# Walking through a nanobody design against the ribosomal silencing factor RsfS

The target is the ribosomal silencing factor RsfS from an unclassified *Sulfurovum*, and the binder is a nanobody. Residues are numbered sequentially along each chain shown.

Target sequence: METKLELIKKILDEKKAEDIESVDLSNIDYIAQKVVIASSLGGKHTDALYIHLKEALREHGEKFVATDETEDWIVADLGDIMIHIMTPQYRKIYTIEKFLEELKQSKREFI

Starting binder sequence: EVQLVESGGGVVQPGGSLRLSCVASRISFSLLLMAWYRQTPGNQRDWLATIRRDGTTYYADSVKGRFTVSRDNAKNTVYLQMNSLRPEDTALYYCRDALSAYWGQGTLVTVSS

Here is the predicted structure of the unmutated complex.
């Protein structure tokens, strides 16, 4: 059975998102259990990725509980999974990639 | 649902200082990655600073050396100390949990000569 995480990553990959990363935060006291980050090619692609993901998740009975949509960065909250679609420029500026890499290497540091 | 409340905004002369606060409530989780943004009418929110739970900080070039982000984990509070304020710093200032979709309502800072 395909998990929600596997479905999300599959759709993002099929629609040509780049540098798709996920971080498991289930052993850390945080609102989401997992965070997914993917790079878009630009604002139109950011929106397209989000739309495809929304439609695919709806077909599997999943609905976003919150979204924050700008041209270069969309955050979609699926409850247990937080999804970030962003341009590479925004990804560098906001340092989320660096933070997530450090979390993957030192999960217990934040407990 | 996370609730974030910013405060500390106001009117200040150029060269002045303000300290903004962001209090998180309705939370049983850690604030792993908190950030400050600002927004002027008709523009997207601009990232200013980020702070990790362990105190590690990152700054946008436009505010580096003038703004300092800090936190008090016991109070679930993040601060933005703004020094050497300029008229172009006039904006609505937001805090955010950078790993989520949740924002505060904002606090207005006006720097007028």
């Amino acid at each position: 059975m395909e998990t929600k995480l596997e479905l999300i990553k599959k759709i993002l990959d099929e629609k040509k998102a780049e540098d798709i990363e996920s971080v498991d935060l289930s052993n850390i006291d945080y609102i989401a259990q997992k965070v997914v980050i993917a790079s878009s090619l630009g604002g139109k692609h950011t929106d397209a990725l989000y739309i495809h993901l929304k439609e695919a998740l709806r077909e599997h009975g999943e609905k976003f509980v919150a979204t924050d949509e700008t041209e270069d960065w969309i955050v979609a909250d699926l409850g247990d999974i937080m999804i970030h679609i962003m341009t590479p420029q925004y990804r560098k500026i906001y340092t989320i990639e660096k933070f997530l890499e450090e979390l993957k290497q030192s999960k217990r540091e934040f407990i | 649902e996370v609730q974030l409340v910013e405060s500390g905004g106001g009117v200040v002369q150029p060269g002045g200082s303000l300290r903004l606060s962001c209090v998180a409530s309705r939370i049983s989780f850690s604030l792993l990655l908190m950030a400050w943004y600002r927004q002027t009418p008709g523009n997207q929110r601009d990232w200013l600073a980020t702070i990790r739970r362990d105190g590690t900080t990152y700054y946008a070039d436009s505010v580096k050396g003038r703004f300092t982000v800090s936190r008090d984990n016991a109070k679930n509070t993040v601060y933005l100390q703004m020094n050497s304020l300029r008229p172009e710093d006039t904006a609505l200032y937001y805090c955010r949990d950078a790993l989520s979709a949740y924002w505060g309502q904002g606090t207005l800072v006006t720097v007028s000569s």

Every structure and every effect on binding described here was computed with a structure prediction model; none was measured in the laboratory.

## Round 1: S30Y, L33F, L99I

This round placed S30Y and L33F in CDR1 and L99I in CDR3. Applied to this binder, the trio was predicted to be detrimental to binding the target, so the starting design remained the baseline. Neither version settled into a trustworthy predicted pose, so there are no contacts to explain the result. L99I is a subtle change of shape, while the other two substitutions add aromatic bulk; the round can't separate their effects.

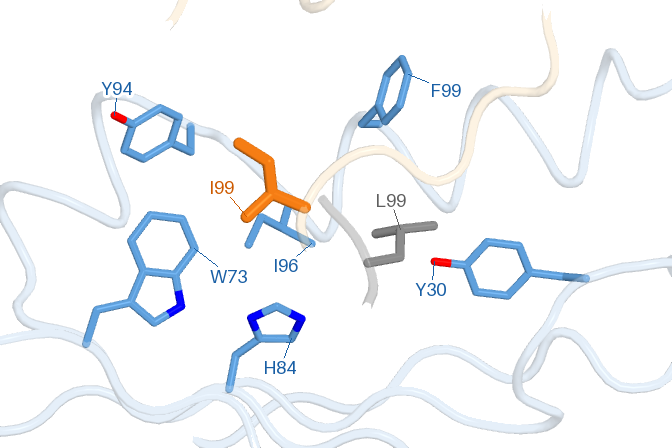
Close-up of L99I near target residues Y30, W73, H84, Y94, I96 and F99, with the old side chain in gray, the new one in orange and the target in blue. The close-ups each come from a single predicted structure, whose polar contacts are dashed; the discussion ignores those that don't recur across predictions.

## Round 2: R52H, R53V, L99Y

Here R52H and R53V changed two neighboring arginines in CDR2, and L99Y put a larger, more polar aromatic side chain in CDR3. With all three adopted, the target was predicted to be held more weakly, and the baseline again stayed as it was. The binder still had no reliable predicted placement on the target, before or after, so the cause remains open.

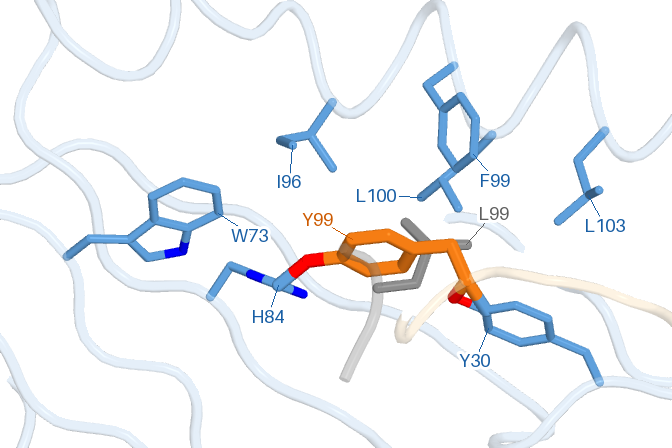
Close-up of L99Y with target residues Y30, W73, H84, I96, F99, L100 and L103.

## Round 3: R52F, R53F, A101P

R52F and R53F replaced the same CDR2 arginines with phenylalanine, while A101P changed CDR3. The triple variant was predicted to bind the target far more tightly than the running best, and it became the new baseline.

A dependable predicted pose now appeared. The binder's F52 packed against the target's F99, and F53 against L103. P101 nestled among A66, T67, D68, V75, D77 and M82. One plausible reason is that uncharged, bulky side chains suit the greasy parts of this surface better than arginines do, but the round can't say which substitution mattered most.

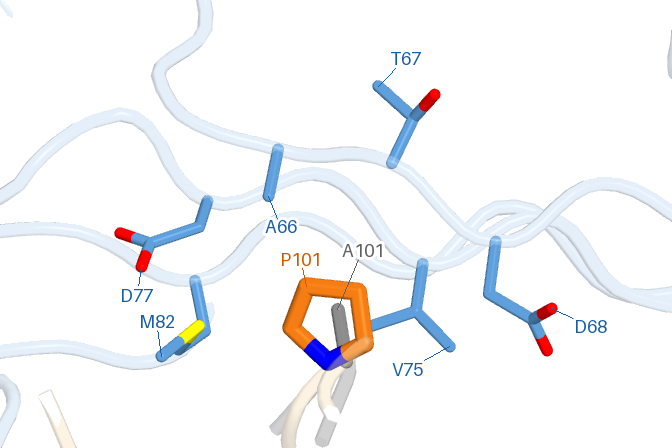
Close-up of A101P with target residues A66, T67, D68, V75, D77 and M82.

## Round 4: I27V, F53L, L99K

I27V trimmed a CDR1 side chain, F53L swapped an aromatic for a smaller aliphatic in CDR2, and L99K brought a positive charge into CDR3. For this variant, predicted binding was far weaker than the running best's, so the round 3 design stayed the baseline.

In that baseline, I27 lay against the target's D29 and Y30, and F53 against L103. L99 packed on Y30 and I96, while its backbone hydrogen-bonded to H84. The variant lost its reliable pose altogether. A charged lysine may fit poorly where leucine had greasy neighbors, though the other two substitutions could also have contributed.

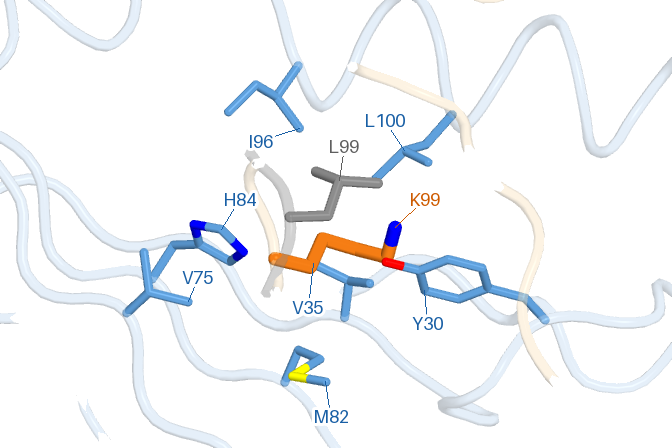
Close-up of L99K, laid onto the earlier design's pose, with target residues Y30, V35, V75, M82, H84, I96 and L100.

## Round 5: S28N, L31V, A98L

S28N and L31V altered CDR1, and A98L enlarged a small CDR3 side chain. With these substitutions, predicted binding came out stronger than for the running best, and the variant became the baseline.

Previously, S28 and L31 had no steady contact with the target, and A98 only grazed W73, V75 and H84. Afterwards, N28 packed on D29, V31 on I28 and Y30, and L98 on W73 and Y94. The larger L98 probably offered more surface for packing, but the gain belongs to the set of three.

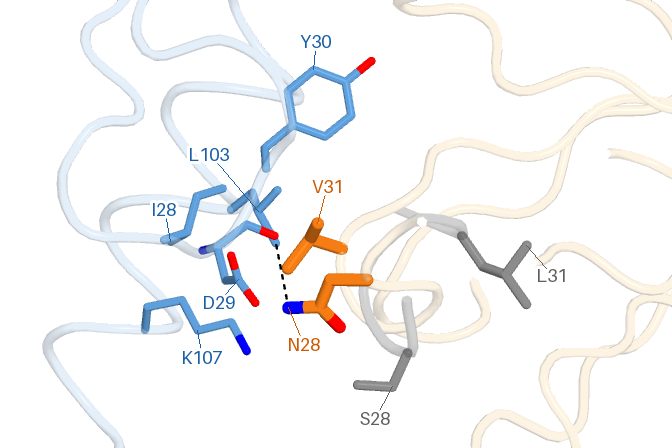
Close-up of S28N and L31V, with the old binder laid onto the new pose and target residues I28, D29, Y30, L103 and K107.

## Round 6: N28R

This single substitution put a long, positively charged side chain in CDR1. Applied to this binder, N28R was predicted to be strongly detrimental to binding the target, and the round 5 design was kept.

N28 had packed on the target's D29. R28 instead formed a salt bridge with D77, but the whole predicted pose shifted, and L98 lost its packing on W73 and Y94. The new charge pairing apparently did not make up for the disturbed arrangement.

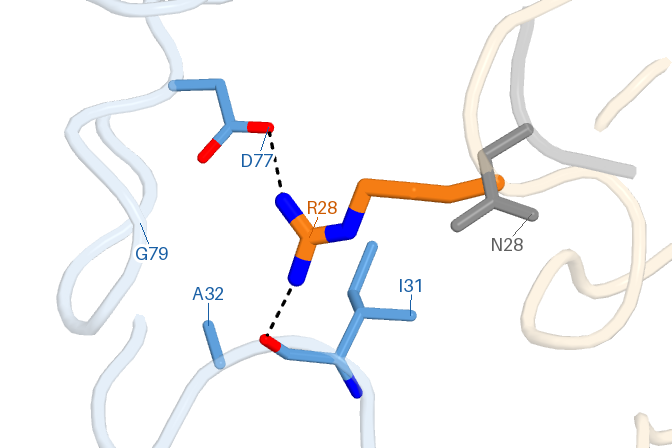
Close-up of N28R, with the old binder laid onto the new pose and target residues I31, A32, D77 and G79.

## Round 7: L99F

L99F exchanged an aliphatic CDR3 side chain for a larger aromatic one. With it adopted, the target was predicted to be held more weakly, so the baseline did not change.

L99 had packed on Y30, with its backbone hydrogen-bonded to H84. F99 kept that backbone bond and packed on H84, I96 and the target's own F99, but lost Y30. Binder residue V31 also let go of Y30. The extra bulk may have cost this favorable packing around Y30, despite the new neighbors.

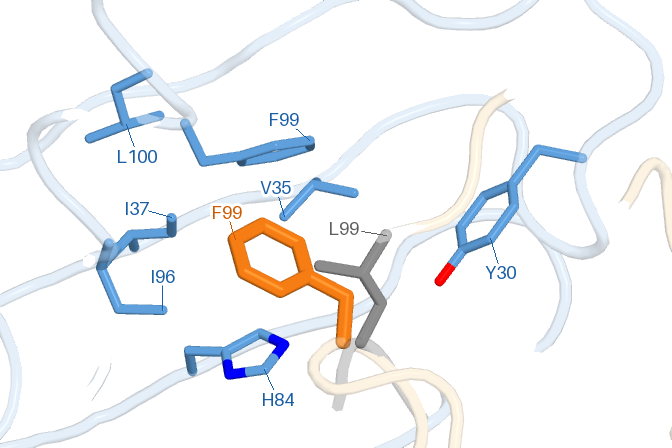
Close-up of L99F with target residues Y30, V35, I37, H84, I96, F99 and L100.

## Round 8: L33T

L33T replaced a greasy CDR1 side chain with a smaller, more polar one. The L33T variant was predicted to bind the target far more tightly than the running best, and it became the new baseline.

L33 had packed on the target's F99, which T33 only brushed. Elsewhere, N28 gained a hydrogen bond to D29, T50 gained one to T95, and W47 packed on T95. There were losses too: I27 from Y30, F53 from F99, and L98 from W73. The smaller side chain may have let the surrounding binder residues settle differently, so that a poorer contact at position 33 accompanied a better interface overall.

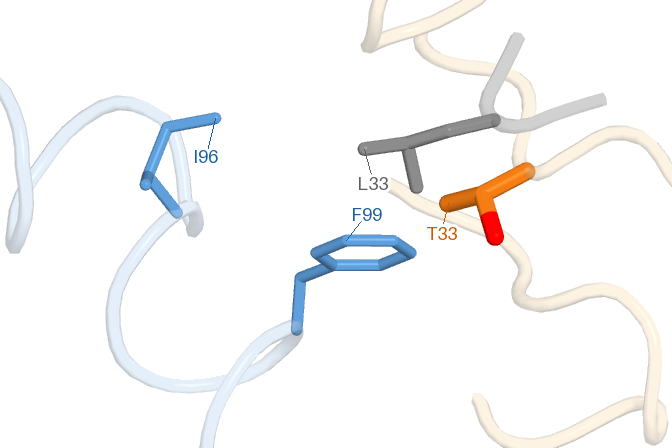
Close-up of L33T with target residues I96 and F99.

## Round 9: S100D

S100D introduced a negative charge in CDR3. For this variant, predicted binding was far weaker than the running best's, and the round 8 design was retained.

S100 had packed on the target's M82; D100 made only slight contact with M82 and Y30. L99 gained packing on V35, but N28 lost its hydrogen bond to D29 and V31 its packing on Y30. A likely factor is that a charged side chain gains little beside the largely nonpolar M82.

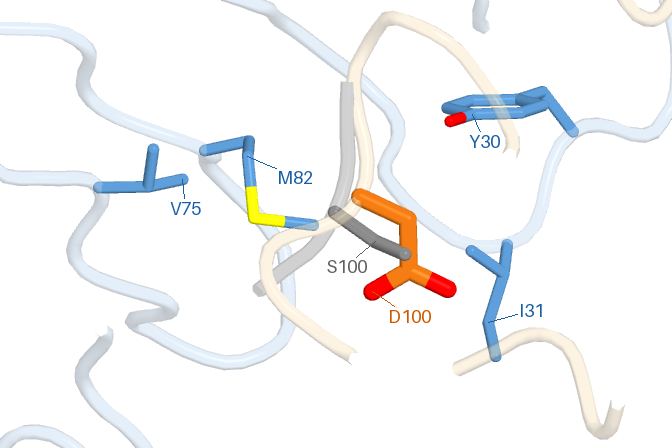
Close-up of S100D with target residues Y30, I31, V75 and M82.

## Round 10: F53M, S100F, Y102I

F53M removed an aromatic ring from CDR2, S100F added one to CDR3, and Y102I removed another nearby. With all three, predicted binding came out far weaker than for the running best, which therefore stood.

In the baseline, F53 lightly touched F99, L103 and R108, while S100 packed on M82. Y102 packed on A66 and hydrogen-bonded to D77. No reliable pose survived the substitutions. Isoleucine's side chain cannot replace Y102's hydrogen bond, which may be part of the problem, but the three effects are not separable.

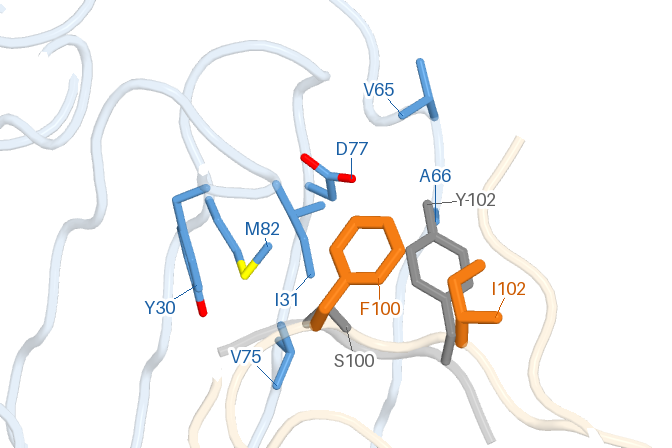
Close-up of S100F and Y102I with target residues Y30, I31, V65, A66, V75, D77 and M82.

## Round 11: L99F

The substitution from round 7 returned, now in the L33T background. Applied to this binder, L99F was predicted to be strongly detrimental to binding the target, and the baseline was unchanged.

L99 had packed on Y30 and F99. F99 of the binder packed on W73, H84, I96 and the target's F99, again keeping the backbone hydrogen bond to H84 but losing Y30. The pose shifted: L98 gained W73 and Y94, while N28 lost its bond to D29, Y37 its packing on Y94, and W47 its packing on I93. More contacts for one bulky side chain evidently did not ensure a better predicted interface.

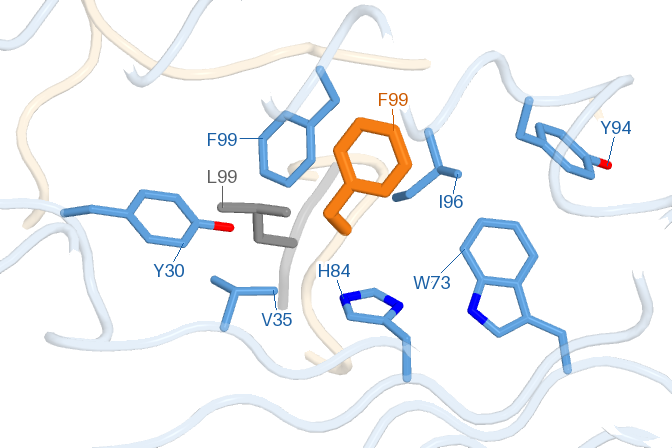
Close-up of L99F with target residues Y30, V35, W73, H84, Y94, I96 and F99.

## Round 12: Y58G, R96K, S100T

Y58G stripped a CDR2 residue of its side chain; R96K and S100T were milder exchanges in CDR3. With the trio adopted, the target was predicted to be held far more weakly, so the baseline remained.

Y58 had packed on T95 and K98, whereas G58 had no steady contact. R96's salt bridge with D68 gave way to a light touch from K96. T100 still packed on M82. N28, Y37 and W47 lost the same contacts as in round 11, despite new packing by L98 on W73 and L99 on H84. Losing the Y58 side chain probably hurt, but its share is unknown.

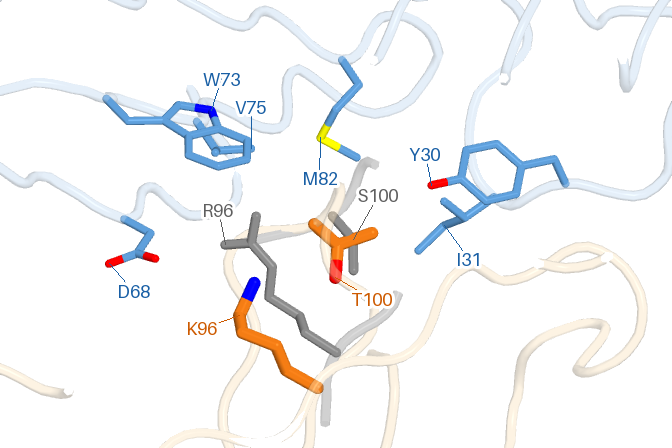
Close-up of R96K and S100T with target residues Y30, I31, D68, W73, V75 and M82.

## Round 13: I27R, Y58F, S100R

I27R and S100R added positive charges in CDR1 and CDR3, and Y58F removed a hydroxyl in CDR2. The variant was predicted to bind the target far less tightly than the running best, and it was not carried forward.

I27 had packed on I31, but R27 only skimmed D29. F58 kept K98 but lost T95. R100 stayed packed on M82 and gained a salt bridge with D77. Even so, N28 lost its hydrogen bond to D29 and W47 its packing on I93. The added charge pair did not offset the combined changes.

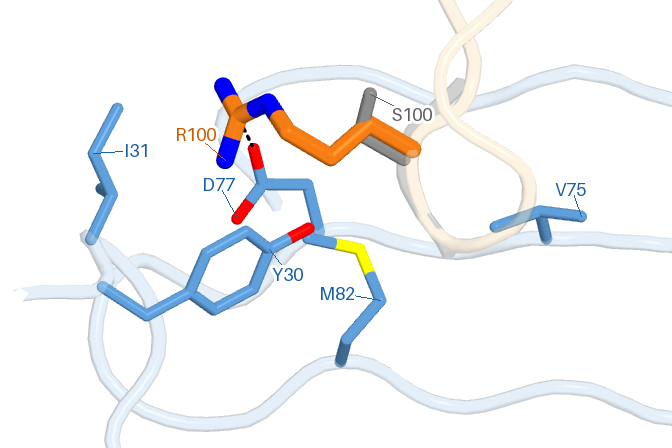
Close-up of S100R with target residues Y30, I31, V75, D77 and M82.

## Round 14: L98H

L98H made a greasy CDR3 side chain polar. For this variant, predicted binding was weaker than the running best's, and the baseline held.

L98 had packed on I96 and F99. H98 hydrogen-bonded to the backbone of Y94 and packed on T95 and I96, but lost F99. L99 gained V35, while V31 lost I28, T50 lost its packing on T95, and S100 lost M82. The new polar contact may not have repaid the lost greasy packing.

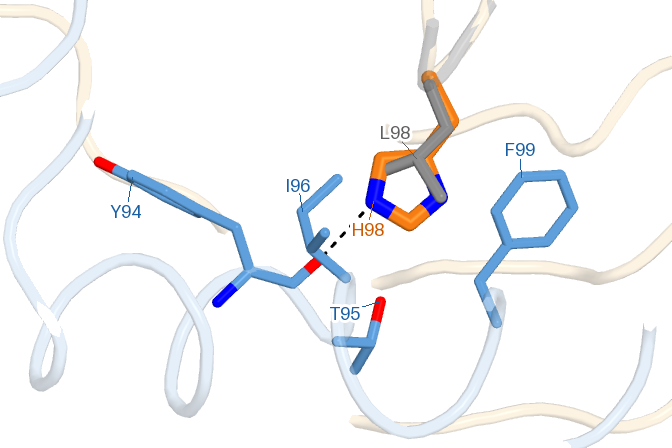
Close-up of L98H with target residues Y94, T95, I96 and F99.

## Round 15: R96T, D97L, P101G

Three CDR3 residues changed: R96T and D97L removed charges, and P101G removed a side chain. With these substitutions, predicted binding came out far weaker than for the running best, which was kept.

The baseline had R96 in a salt bridge with D68, D97 packed on and hydrogen-bonded to Y30, and P101 in its broad pocket of contacts from A66 to M82. The variant had no reliable pose. Losing both charged partners and the proline's packing offers a reasonable explanation, without ranking the three.

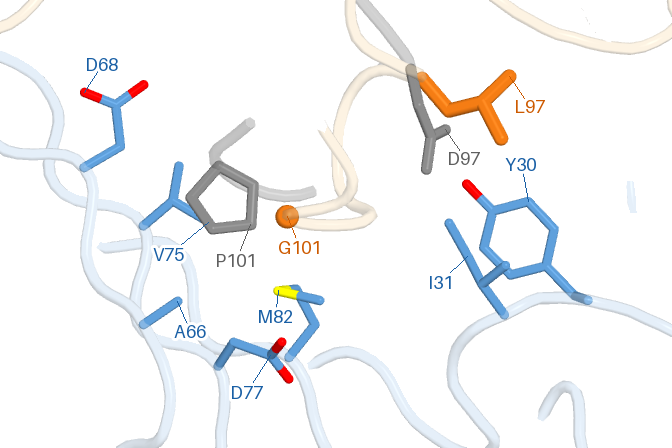
Close-up of D97L and P101G with target residues Y30, I31, A66, D68, V75, D77 and M82.

## Round 16: R96K

R96K, seen earlier in a trio, was now tried alone. Applied to this binder, it was predicted to be detrimental to binding the target, so the round 8 design remained the baseline.

R96's salt bridge with D68 was lost; K96 only lightly touched D68 and W73, and S100 lost its packing on M82. Both side chains are positively charged, so charge alone seems insufficient here: arginine's larger, differently shaped end group may matter.

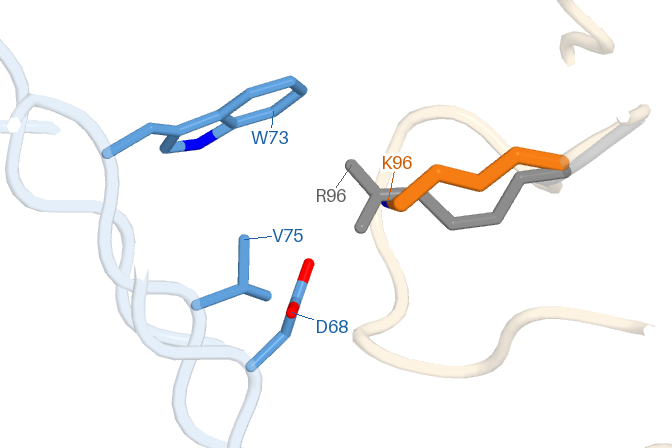
Close-up of R96K with target residues D68, W73 and V75.

## The final design

The overall best was the round 8 design, predicted to bind far better than the start. It carries S28N, L31V, L33T, R52F, R53F, A98L and A101P.

Final binder sequence: EVQLVESGGGVVQPGGSLRLSCVASRINFSVLTMAWYRQTPGNQRDWLATIFFDGTTYYADSVKGRFTVSRDNAKNTVYLQMNSLRPEDTALYYCRDLLSPYWGQGTLVTVSS

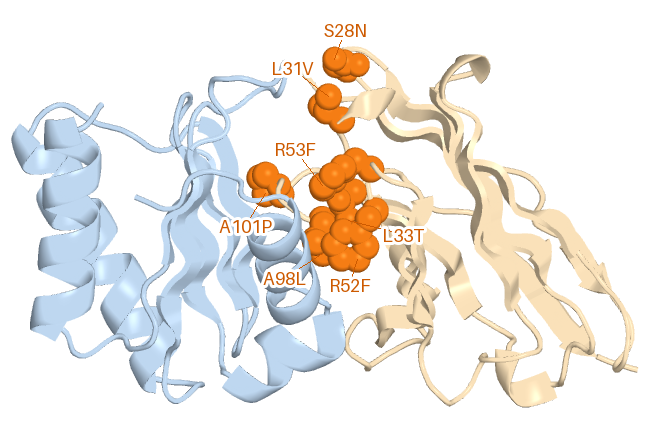
The whole final complex, with the target in pale blue, the binder in pale orange and the side chains that differ from the start as orange spheres.

## What this target wants from a binder

The predictions favor a CDR3 that combines greasy packing with a few well-placed polar contacts. At position 99, leucine is preferred: phenylalanine did worse alone in two backgrounds, while isoleucine, tyrosine and lysine failed only in combinations. Leucine at 98 suits I96 and F99 of the target better than histidine. Proline at 101 fills a broad contact area, though its gain and the loss with glycine both came in groups.

Polar partners need precision. Arginine at 96 is favored for D68, and even lysine is a poor substitute. D97 and Y102 hydrogen-bond to Y30 and D77 respectively and look worth keeping, though neither was tested alone. At position 100, small, uncharged serine is the safest choice; aspartate alone did much worse, and threonine, phenylalanine and arginine appeared only in losing groups.

In CDR1, the predictions favor asparagine at 28 over arginine and threonine at 33 over leucine. Valine at 31 is promising but unisolated. In CDR2, phenylalanine at 52 packs on K98, F99 and E102, and tyrosine at 58 packs on T95 and K98; aromatic side chains look useful at both, with that same doubt. Phenylalanine at 53 came in with a winning group, but its final contacts are light.

Above all, avoid adding charge merely because an opposite charge is nearby: N28R and the S100R group each gained a salt bridge with D77, yet were predicted to bind far worse. Judge a substitution by the whole interface, not by its own new contact.